Fitting a minibinder to a helix-turn-helix domain

The surface this binder covers is made from the target's opening helix, the end of a later helix and the tail of the chain, and it mixes aromatic, aliphatic and polar groups. The target is an HTH domain-containing protein from Bacteroidota, possibly just one domain of it, and the binder is a helical protein of 81 residues.

Target sequence: MTFLEQLHLWQRMSGLIKRKATGPPEEFAKRLGLKRTALFRHLETLRSMGADIRYCRERQSYFFETDFEFRI

Starting binder: SKRKKQYMKLLEEMEKFYKDDPEIRKLAKKVKDVVQGRKPEDWEDLVKELKKIIKESKKSGESTEKIFAKAILLAILIALA

Backbone model:
Amino acid sequence: MTFLEQLHLWQRMSGLIKRKATGPPEEFAKRLGLKRTALFRHLETLRSMGADIRYCRERQSYFFETDFEFRI
Amino acid sequence: SKRKKQYMKLLEEMEKFYKDDPEIRKLAKKVKDVVQGRKPEDWEDLVKELKKIIKESKKSGESTEKIFAKAILLAILIALA
Repeated sequence: MTFLEQLHLWQRMSGLIKRKATGPPEEFAKRLGLKRTALFRHLETLRSMGADIRYCRERQSYFFETDFEFRI
Repeated sequence: SKRKKQYMKLLEEMEKFYKDDPEIRKLAKKVKDVVQGRKPEDWEDLVKELKKIIKESKKSGESTEKIFAKAILLAILIALA
């Protein structure tokens, strides 16, 4: 995986989280082509960039508790 | 700022991803140091250095991926000016 591909992954994750369209962890990982552990690692990376990412059981989606936009 | 925090983490991720490429790793560290500093002349000097390095990379036929990584560093530096 190139660094450009990693940037595109973070942009895609951020877009899905913003729209509350991720599904539960297993589905989110599968959609991204990731193992579950890799998904959690990338979620933590986004959190360290300032994203407050939480999971809603009712919506079955990750979401941003506060506004966050990933931009280069 | 929120954007500065995001770009600082991105620079750290670049350092890790390119740990086996001393040129890119060191450039990422230089950009981090300048973005954290308060000296505008250091910023301008690094912009000039990065532009020169990118030009030389294109002439020497360095991989598109490596040239893109250097362009990202330049874009971050310019965005936080």

Every structure and binding effect described here comes from computation rather than measurement. Each step mutates the incumbent, the best design so far, and is judged against it. Mutations are always in the binder. The starting design has no dependable modelled position on the target, so its contacts cannot be assigned.

Is K9->H predicted to be enhancing, neutral or detrimental for affinity? This lysine sits in the binder's first helix and has no established partner. The prediction is detrimental. Histidine replaces a long, flexible cation with a short, mostly uncharged ring, but the variant has no reliable placement either, so contacts cannot explain the loss.

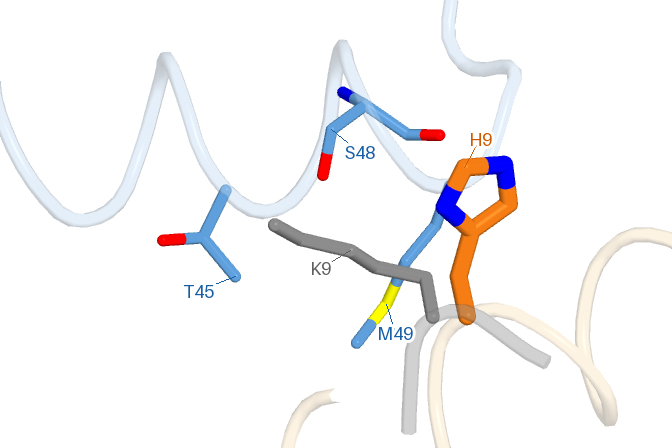
K9->H near target T45, S48 and M49, with the old side chain gray, the new one orange and the target's residues blue. In every panel, a dashed line is a polar contact in that particular model; a bond that most other predictions lack is treated as absent in the text.

True or false: E13->N with F68->L is predicted to bind less tightly than the incumbent? The binder's E13 is in helix 1 and its F68 in helix 4, both without known contacts. True, modelled binding is weaker. The pair removes a negative charge and an aromatic ring together, and the docking remains uncertain, so neither change can be singled out.

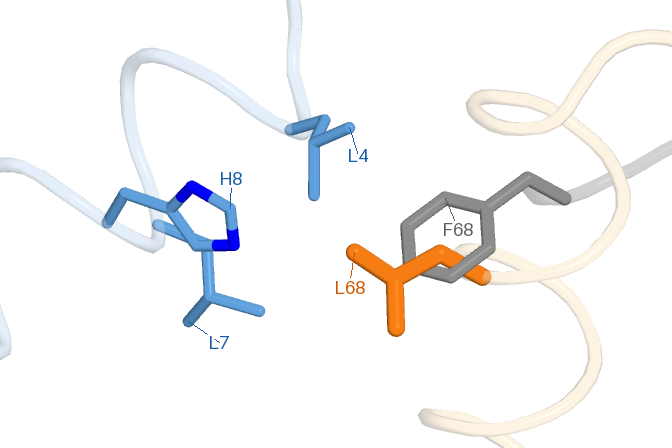
F68->L near target L4, L7 and H8.

Does Q6->R with K9->I bind more tightly in the model? Both positions lie in the first helix, and neither old residue has a dependable contact. No, predicted binding is weaker. In effect, the positive charge moves one turn along the helix and a branched hydrocarbon takes its old place. No trustworthy complex emerges to show which matters.

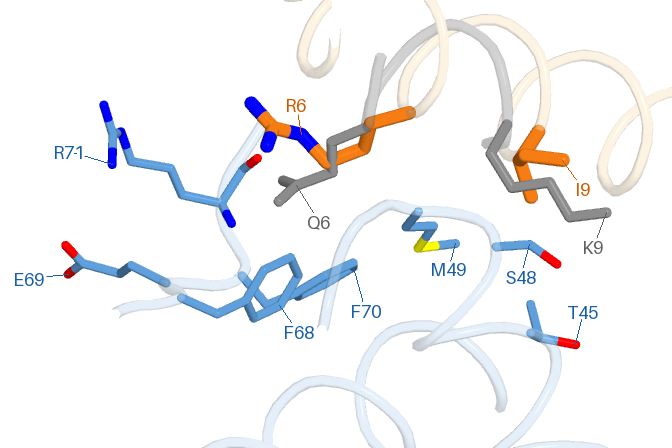
Q6->R and K9->I with target T45, S48, M49 and F68 through R71.

How would you characterise K9->L, again at that unplaced lysine? The effect is unfavourable: computed binding suffers. Leucine generally suits helices and offers a greasy surface, but those virtues are not enough here, and the binder still finds no convincing position.

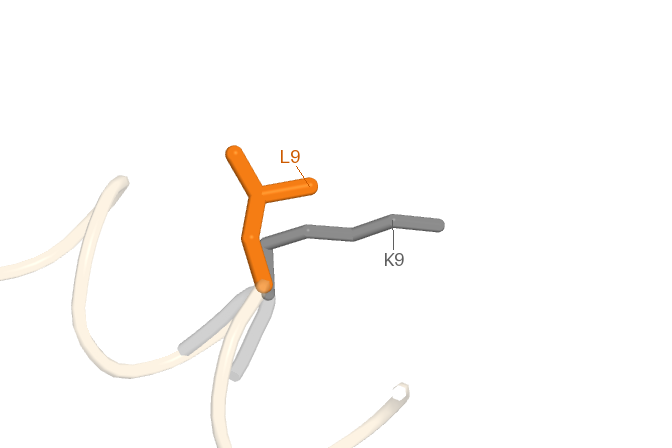
K9->L, with the old binder laid onto the new pose and no target residue close enough to draw.

Plainly put, does R3->Q with F17->Q help or harm? These residues sit toward opposite ends of helix 1, with no partners that can be named. Neither, really, according to the prediction. Giving up a charge and a large ring for two neutral amides leaves the docking unresolved, and the starting design stays the incumbent.

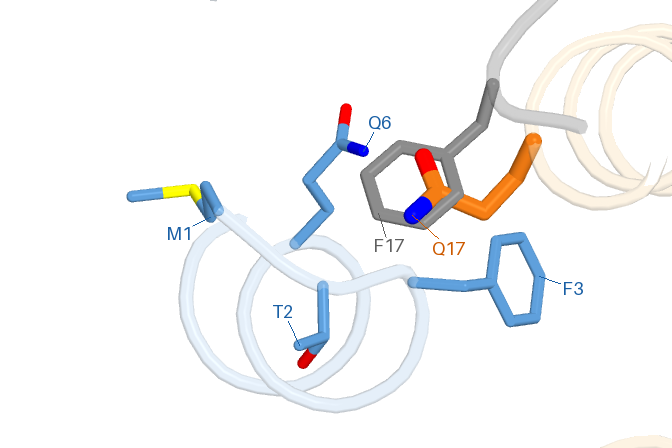
F17->Q near target M1, T2, F3 and Q6.

Should E13->K be classed as enhancing, neutral or detrimental? It reverses the charge of a first-helix glutamate whose contacts are unknown. It is detrimental to predicted affinity. There is no reliable interface to inspect, though the result suggests that merely getting rid of this negative charge is insufficient.

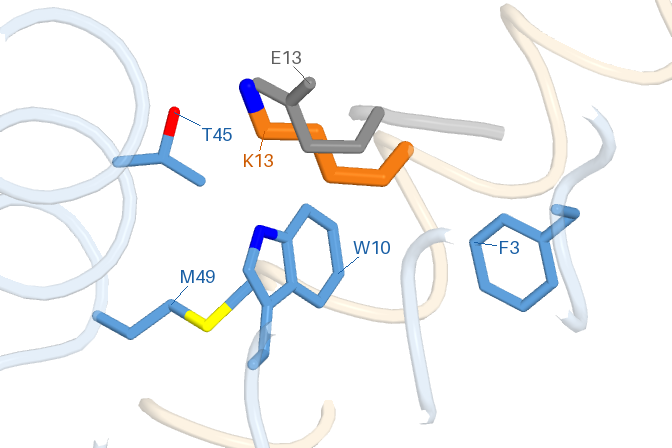
E13->K among target F3, W10, T45 and M49.

Is it true that K9->N loosens modelled binding? The incumbent still carries its original lysine, without an assigned partner. True, the variant is predicted to bind less tightly, and its placement stays uncertain. Asparagine is short and polar and tends to be a poor helix former, although that last point cannot account for leucine's result at this position.

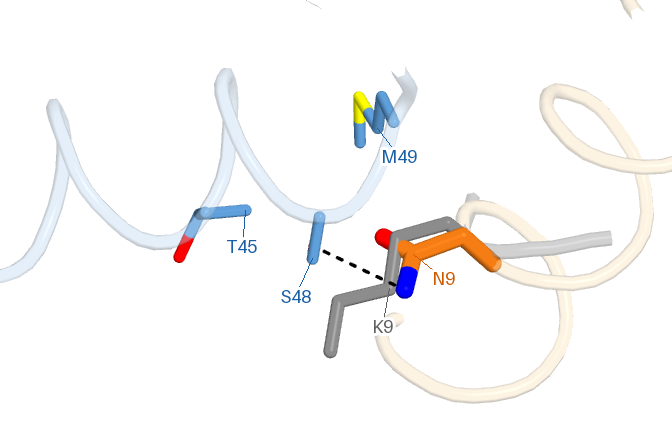
K9->N near target T45, S48 and M49.

Is the R3->S variant expected to bind more tightly? This arginine lies near the start of helix 1 and has no established contact. No, predicted binding is essentially unchanged, and the docking is still unsettled. Along with the earlier glutamine substitution, this suggests that the starting design depends little on the arginine.

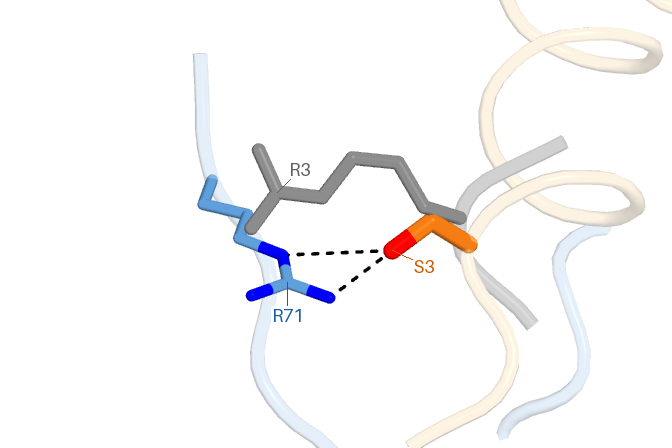
R3->S near target R71.

What is the computed effect of F17->L, which swaps a first-helix ring with no known partner for a smaller hydrophobic group? Unfavourable: binding suffers. No credible complex appears. Losing the ring is a doubtful explanation, since the variant with glutamine here held level, albeit with another mutation alongside.

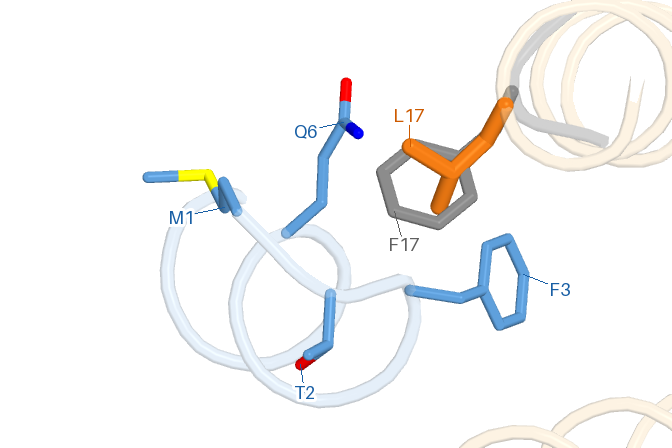
F17->L near target M1, T2, F3 and Q6.

Does F17->S, which trims the same unplaced phenylalanine to a small hydroxyl side chain, help or harm? Neither, in the model. Serine is tolerated where the more conservative leucine is not, so no simple rule of size or greasiness fits. With none of these variants firmly docked, the differences teach little about the target.

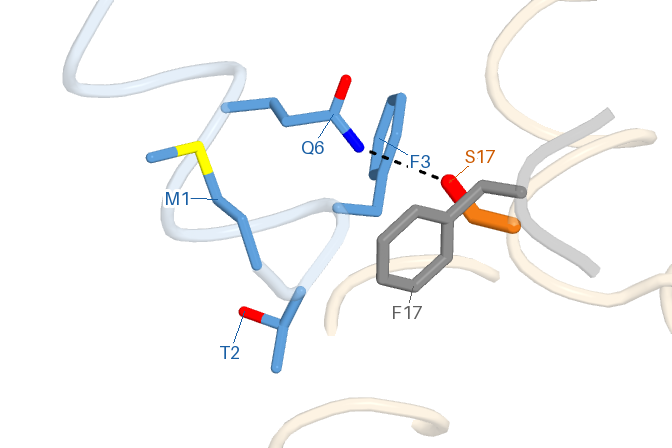
F17->S near target M1, T2, F3 and Q6.

Where does K9->R fall: enhancing, neutral or detrimental? The lysine's partners remain undetermined. The prediction is neutral, again without a dependable placement. Arginine is the only replacement tried here that holds level, and the only one that keeps a long, positively charged side chain. Reach, charge or both may therefore matter at position 9.

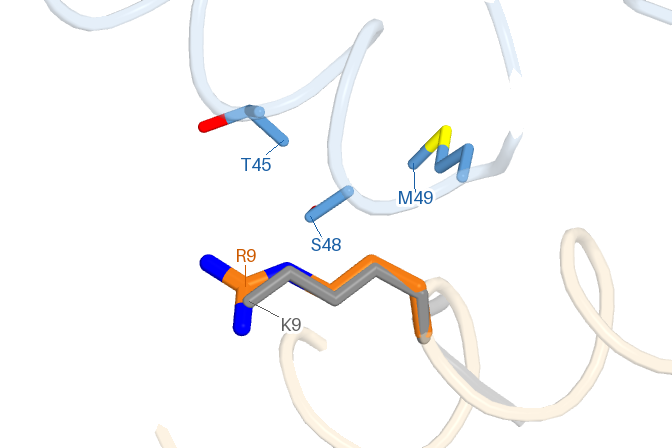
K9->R near target T45, S48 and M49.

True or false: L10->F weakens predicted binding? The old leucine is in the middle of helix 1, with no assigned contacts. True, modelled binding is less tight. Phenylalanine keeps the position hydrophobic but is larger and flatter. It may be a poor fit, though the uncertain docking cannot confirm that.

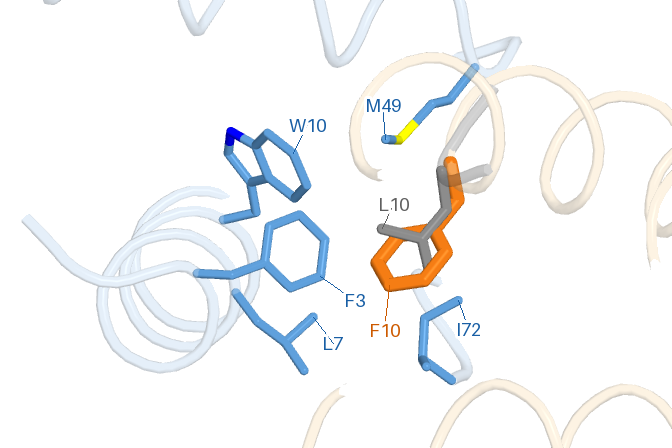
L10->F among target F3, L7, W10, M49 and I72.

Does K5->R with L10->I outdo the incumbent for modelled binding? Both old residues belong to helix 1, and neither has a reliable partner. Yes, it is predicted to bind more tightly, and it becomes the incumbent with an interface that can now be read. Binder R5 lies against target M49 and G50, while binder I10 nestles among target F3, L7, F70 and I72.

Isoleucine branches close to the backbone, and that shape may suit this hydrophobic cluster better than leucine or phenylalanine. Arginine offers a broad, flat tip that can rest against the end of a helix. The two mutations arrive together, so the credit stays with the pair.

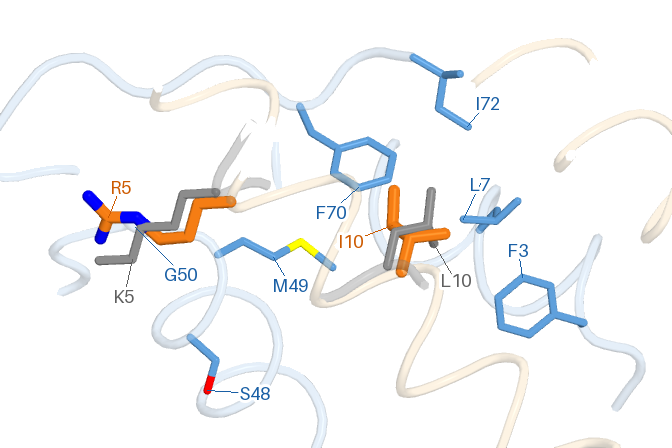
K5->R and L10->I with target F3, L7, S48, M49, G50, F70 and I72.

How does E44->L affect computed binding? This glutamate is in the binder's third helix and makes no lasting contact with the target. The effect is favourable: predicted binding improves, and the mutation is carried forward. Leucine makes no lasting contact either, so the interface does not explain the gain. An indirect effect on the binder's fold or overall charge is possible.

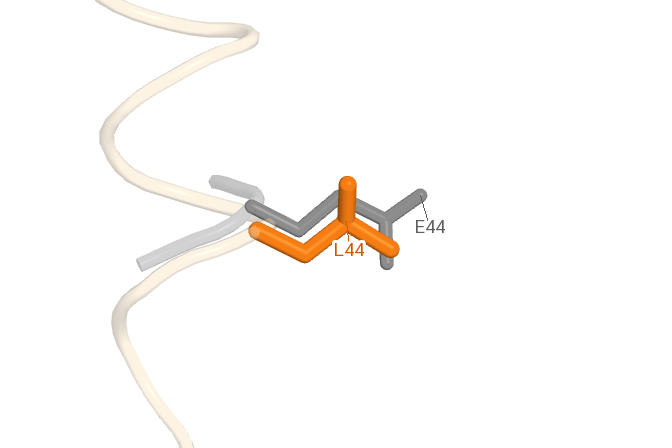
E44->L, with no target residue close enough to draw.

Is K2->N a help or a harm? At the start of helix 1, the lysine only grazes target M49 and D67. Neither, really: predicted binding is about the same, and the incumbent keeps K2. Asparagine brushes the same residues as well as target G50. A lysine near an aspartate invites thoughts of a salt bridge, but this peripheral charge appears to contribute little.

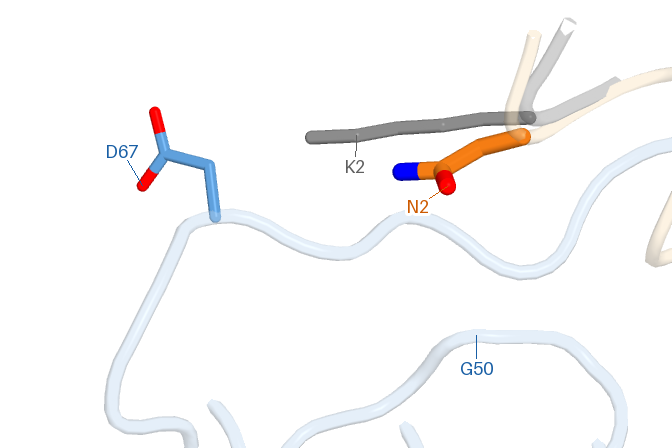
K2->N near target G50 and D67.

Would you call R5->K with E13->D enhancing, neutral or detrimental? Binder R5 rests on target M49 and G50 and, in the current incumbent, hydrogen-bonds to the backbone of target S48. Binder E13 leans on target F3 and W10. The pair is predicted to be strongly detrimental, and the binder no longer docks reliably.

Both swaps preserve charge, which points toward shape. Lysine lacks arginine's flat array of hydrogen-bond donors, while aspartate has less hydrocarbon to lay against aromatic rings and favours helices less than glutamate does. Either change, or both, could be responsible.

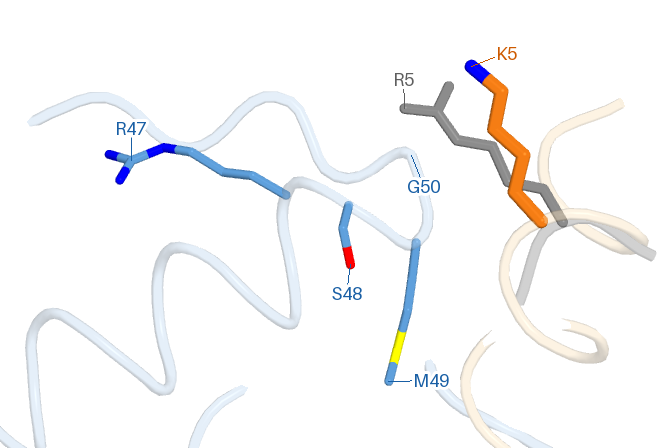
R5->K near target R47, S48, M49 and G50.

True or false: Q6->R is expected to bind less tightly than the incumbent? The binder's glutamine packs against target M49 and F70 and hydrogen-bonds to the backbone of target E69 and R71. True, predicted binding weakens. The binder shifts, and its new R6 touches target T45 and hydrogen-bonds to target S48. Neighbouring binder R5 loses its hold on target S48, M49 and G50.

Glutamine's amide can both donate and accept hydrogen bonds, which suits an exposed stretch of backbone. Arginine is longer and its side chain only donates, so it probably cannot take the same seat. This fits the earlier decline with R6, although that variant also changed position 9.

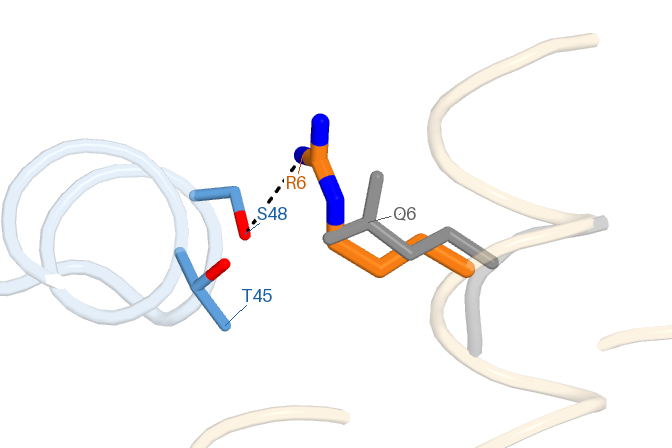
Q6->R near target T45 and S48, with the old binder laid onto the new pose.

Does E13->T give tighter modelled binding? The glutamate it replaces lies against target F3 and W10. Yes, predicted binding is tighter, and this variant becomes the incumbent. Threonine touches the same two rings. Elsewhere, binder K2 gains contact with target G50 as binder R5 loses it, binder K9 leaves target S48, and binder I72 trades target F3 for target I72.

A compact, uncharged side chain with a methyl group plausibly suits these rings better than a charged one, consistent with the setbacks involving lysine and aspartate. Neutrality may not be enough: asparagine, which has no methyl, also appeared in a weaker variant, though paired with F68->L.

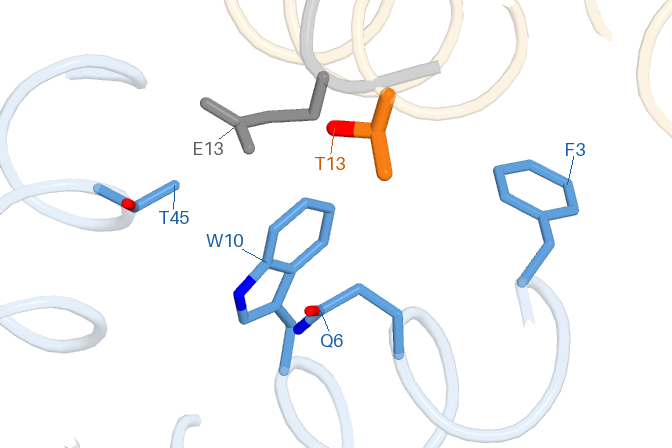
E13->T among target F3, Q6, W10 and T45.

How would you describe the effect of M14->A with I72->V? Binder M14, in helix 1, touches target F3, and binder I72, in helix 4, touches target L7 and I72. It is favourable: computed binding improves, and both mutations are kept. Binder A14 still meets target F3, and binder V72 reaches target F3 as well as L7 and I72. Binder I10 loses contact with target I72. Smaller side chains may let the two helices close around the target's F3 ring, but their separate contributions are unknown.

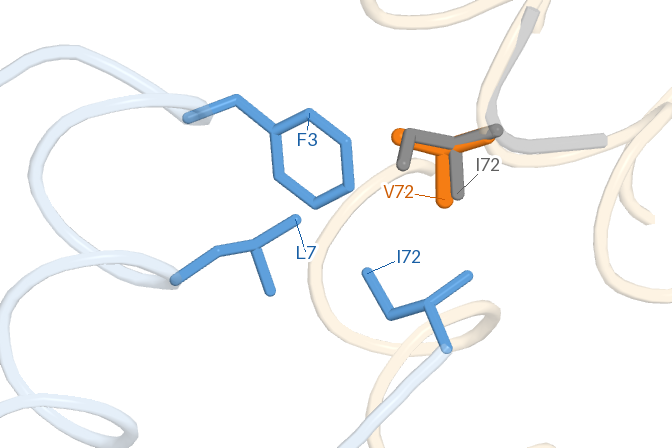
I72->V beside target F3, L7 and I72.

That variant is the best design overall. It carries K5->R, L10->I, E13->T, M14->A, E44->L and I72->V, has a confidently modelled interface, and is predicted to bind far better than the starting design.

Final binder: SKRKRQYMKILETAEKFYKDDPEIRKLAKKVKDVVQGRKPEDWLDLVKELKKIIKESKKSGESTEKIFAKAVLLAILIALA

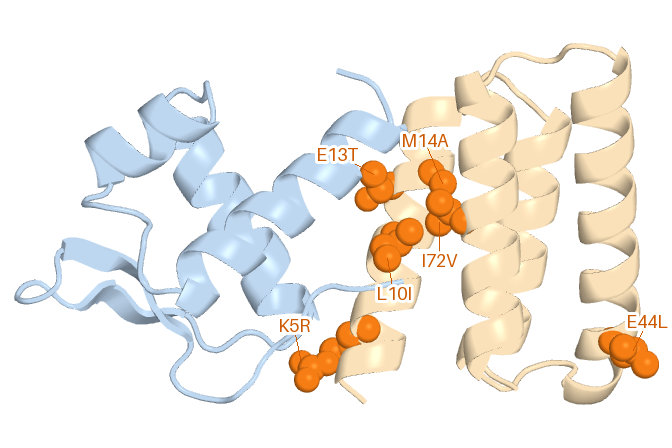
The final complex, with the target pale blue, the binder pale orange and side chains that differ from the start shown as orange spheres.

What the predictions favor is a close, mostly hydrophobic fit around the target's F3, supplied by binder helices 1 and 4. Binder I10, T13, A14 and V72 provide small or branched side chains there, with I10 and V72 also reaching target L7 and T13 reaching target W10. Binder F17, Y18, F68 and A69 complete the surround, although the evidence that they need those particular side chains is thin.

Beside that patch, the predictions favor glutamine at binder position 6 to pair with the backbone of target E69 and R71, and arginine at position 5 against target M49, though R5 is only tested in pairs. Position 9, which ends up against target W10, T45 and M49, appears to prefer a long cation, judging from the early, poorly docked variants. Positions 2 and 3 look tolerant, and leucine at 44 helps for reasons the contacts leave open. The models argue against arginine at 6, histidine, leucine or asparagine at 9, phenylalanine at 10, a charged side chain at 13 and leucine at 17.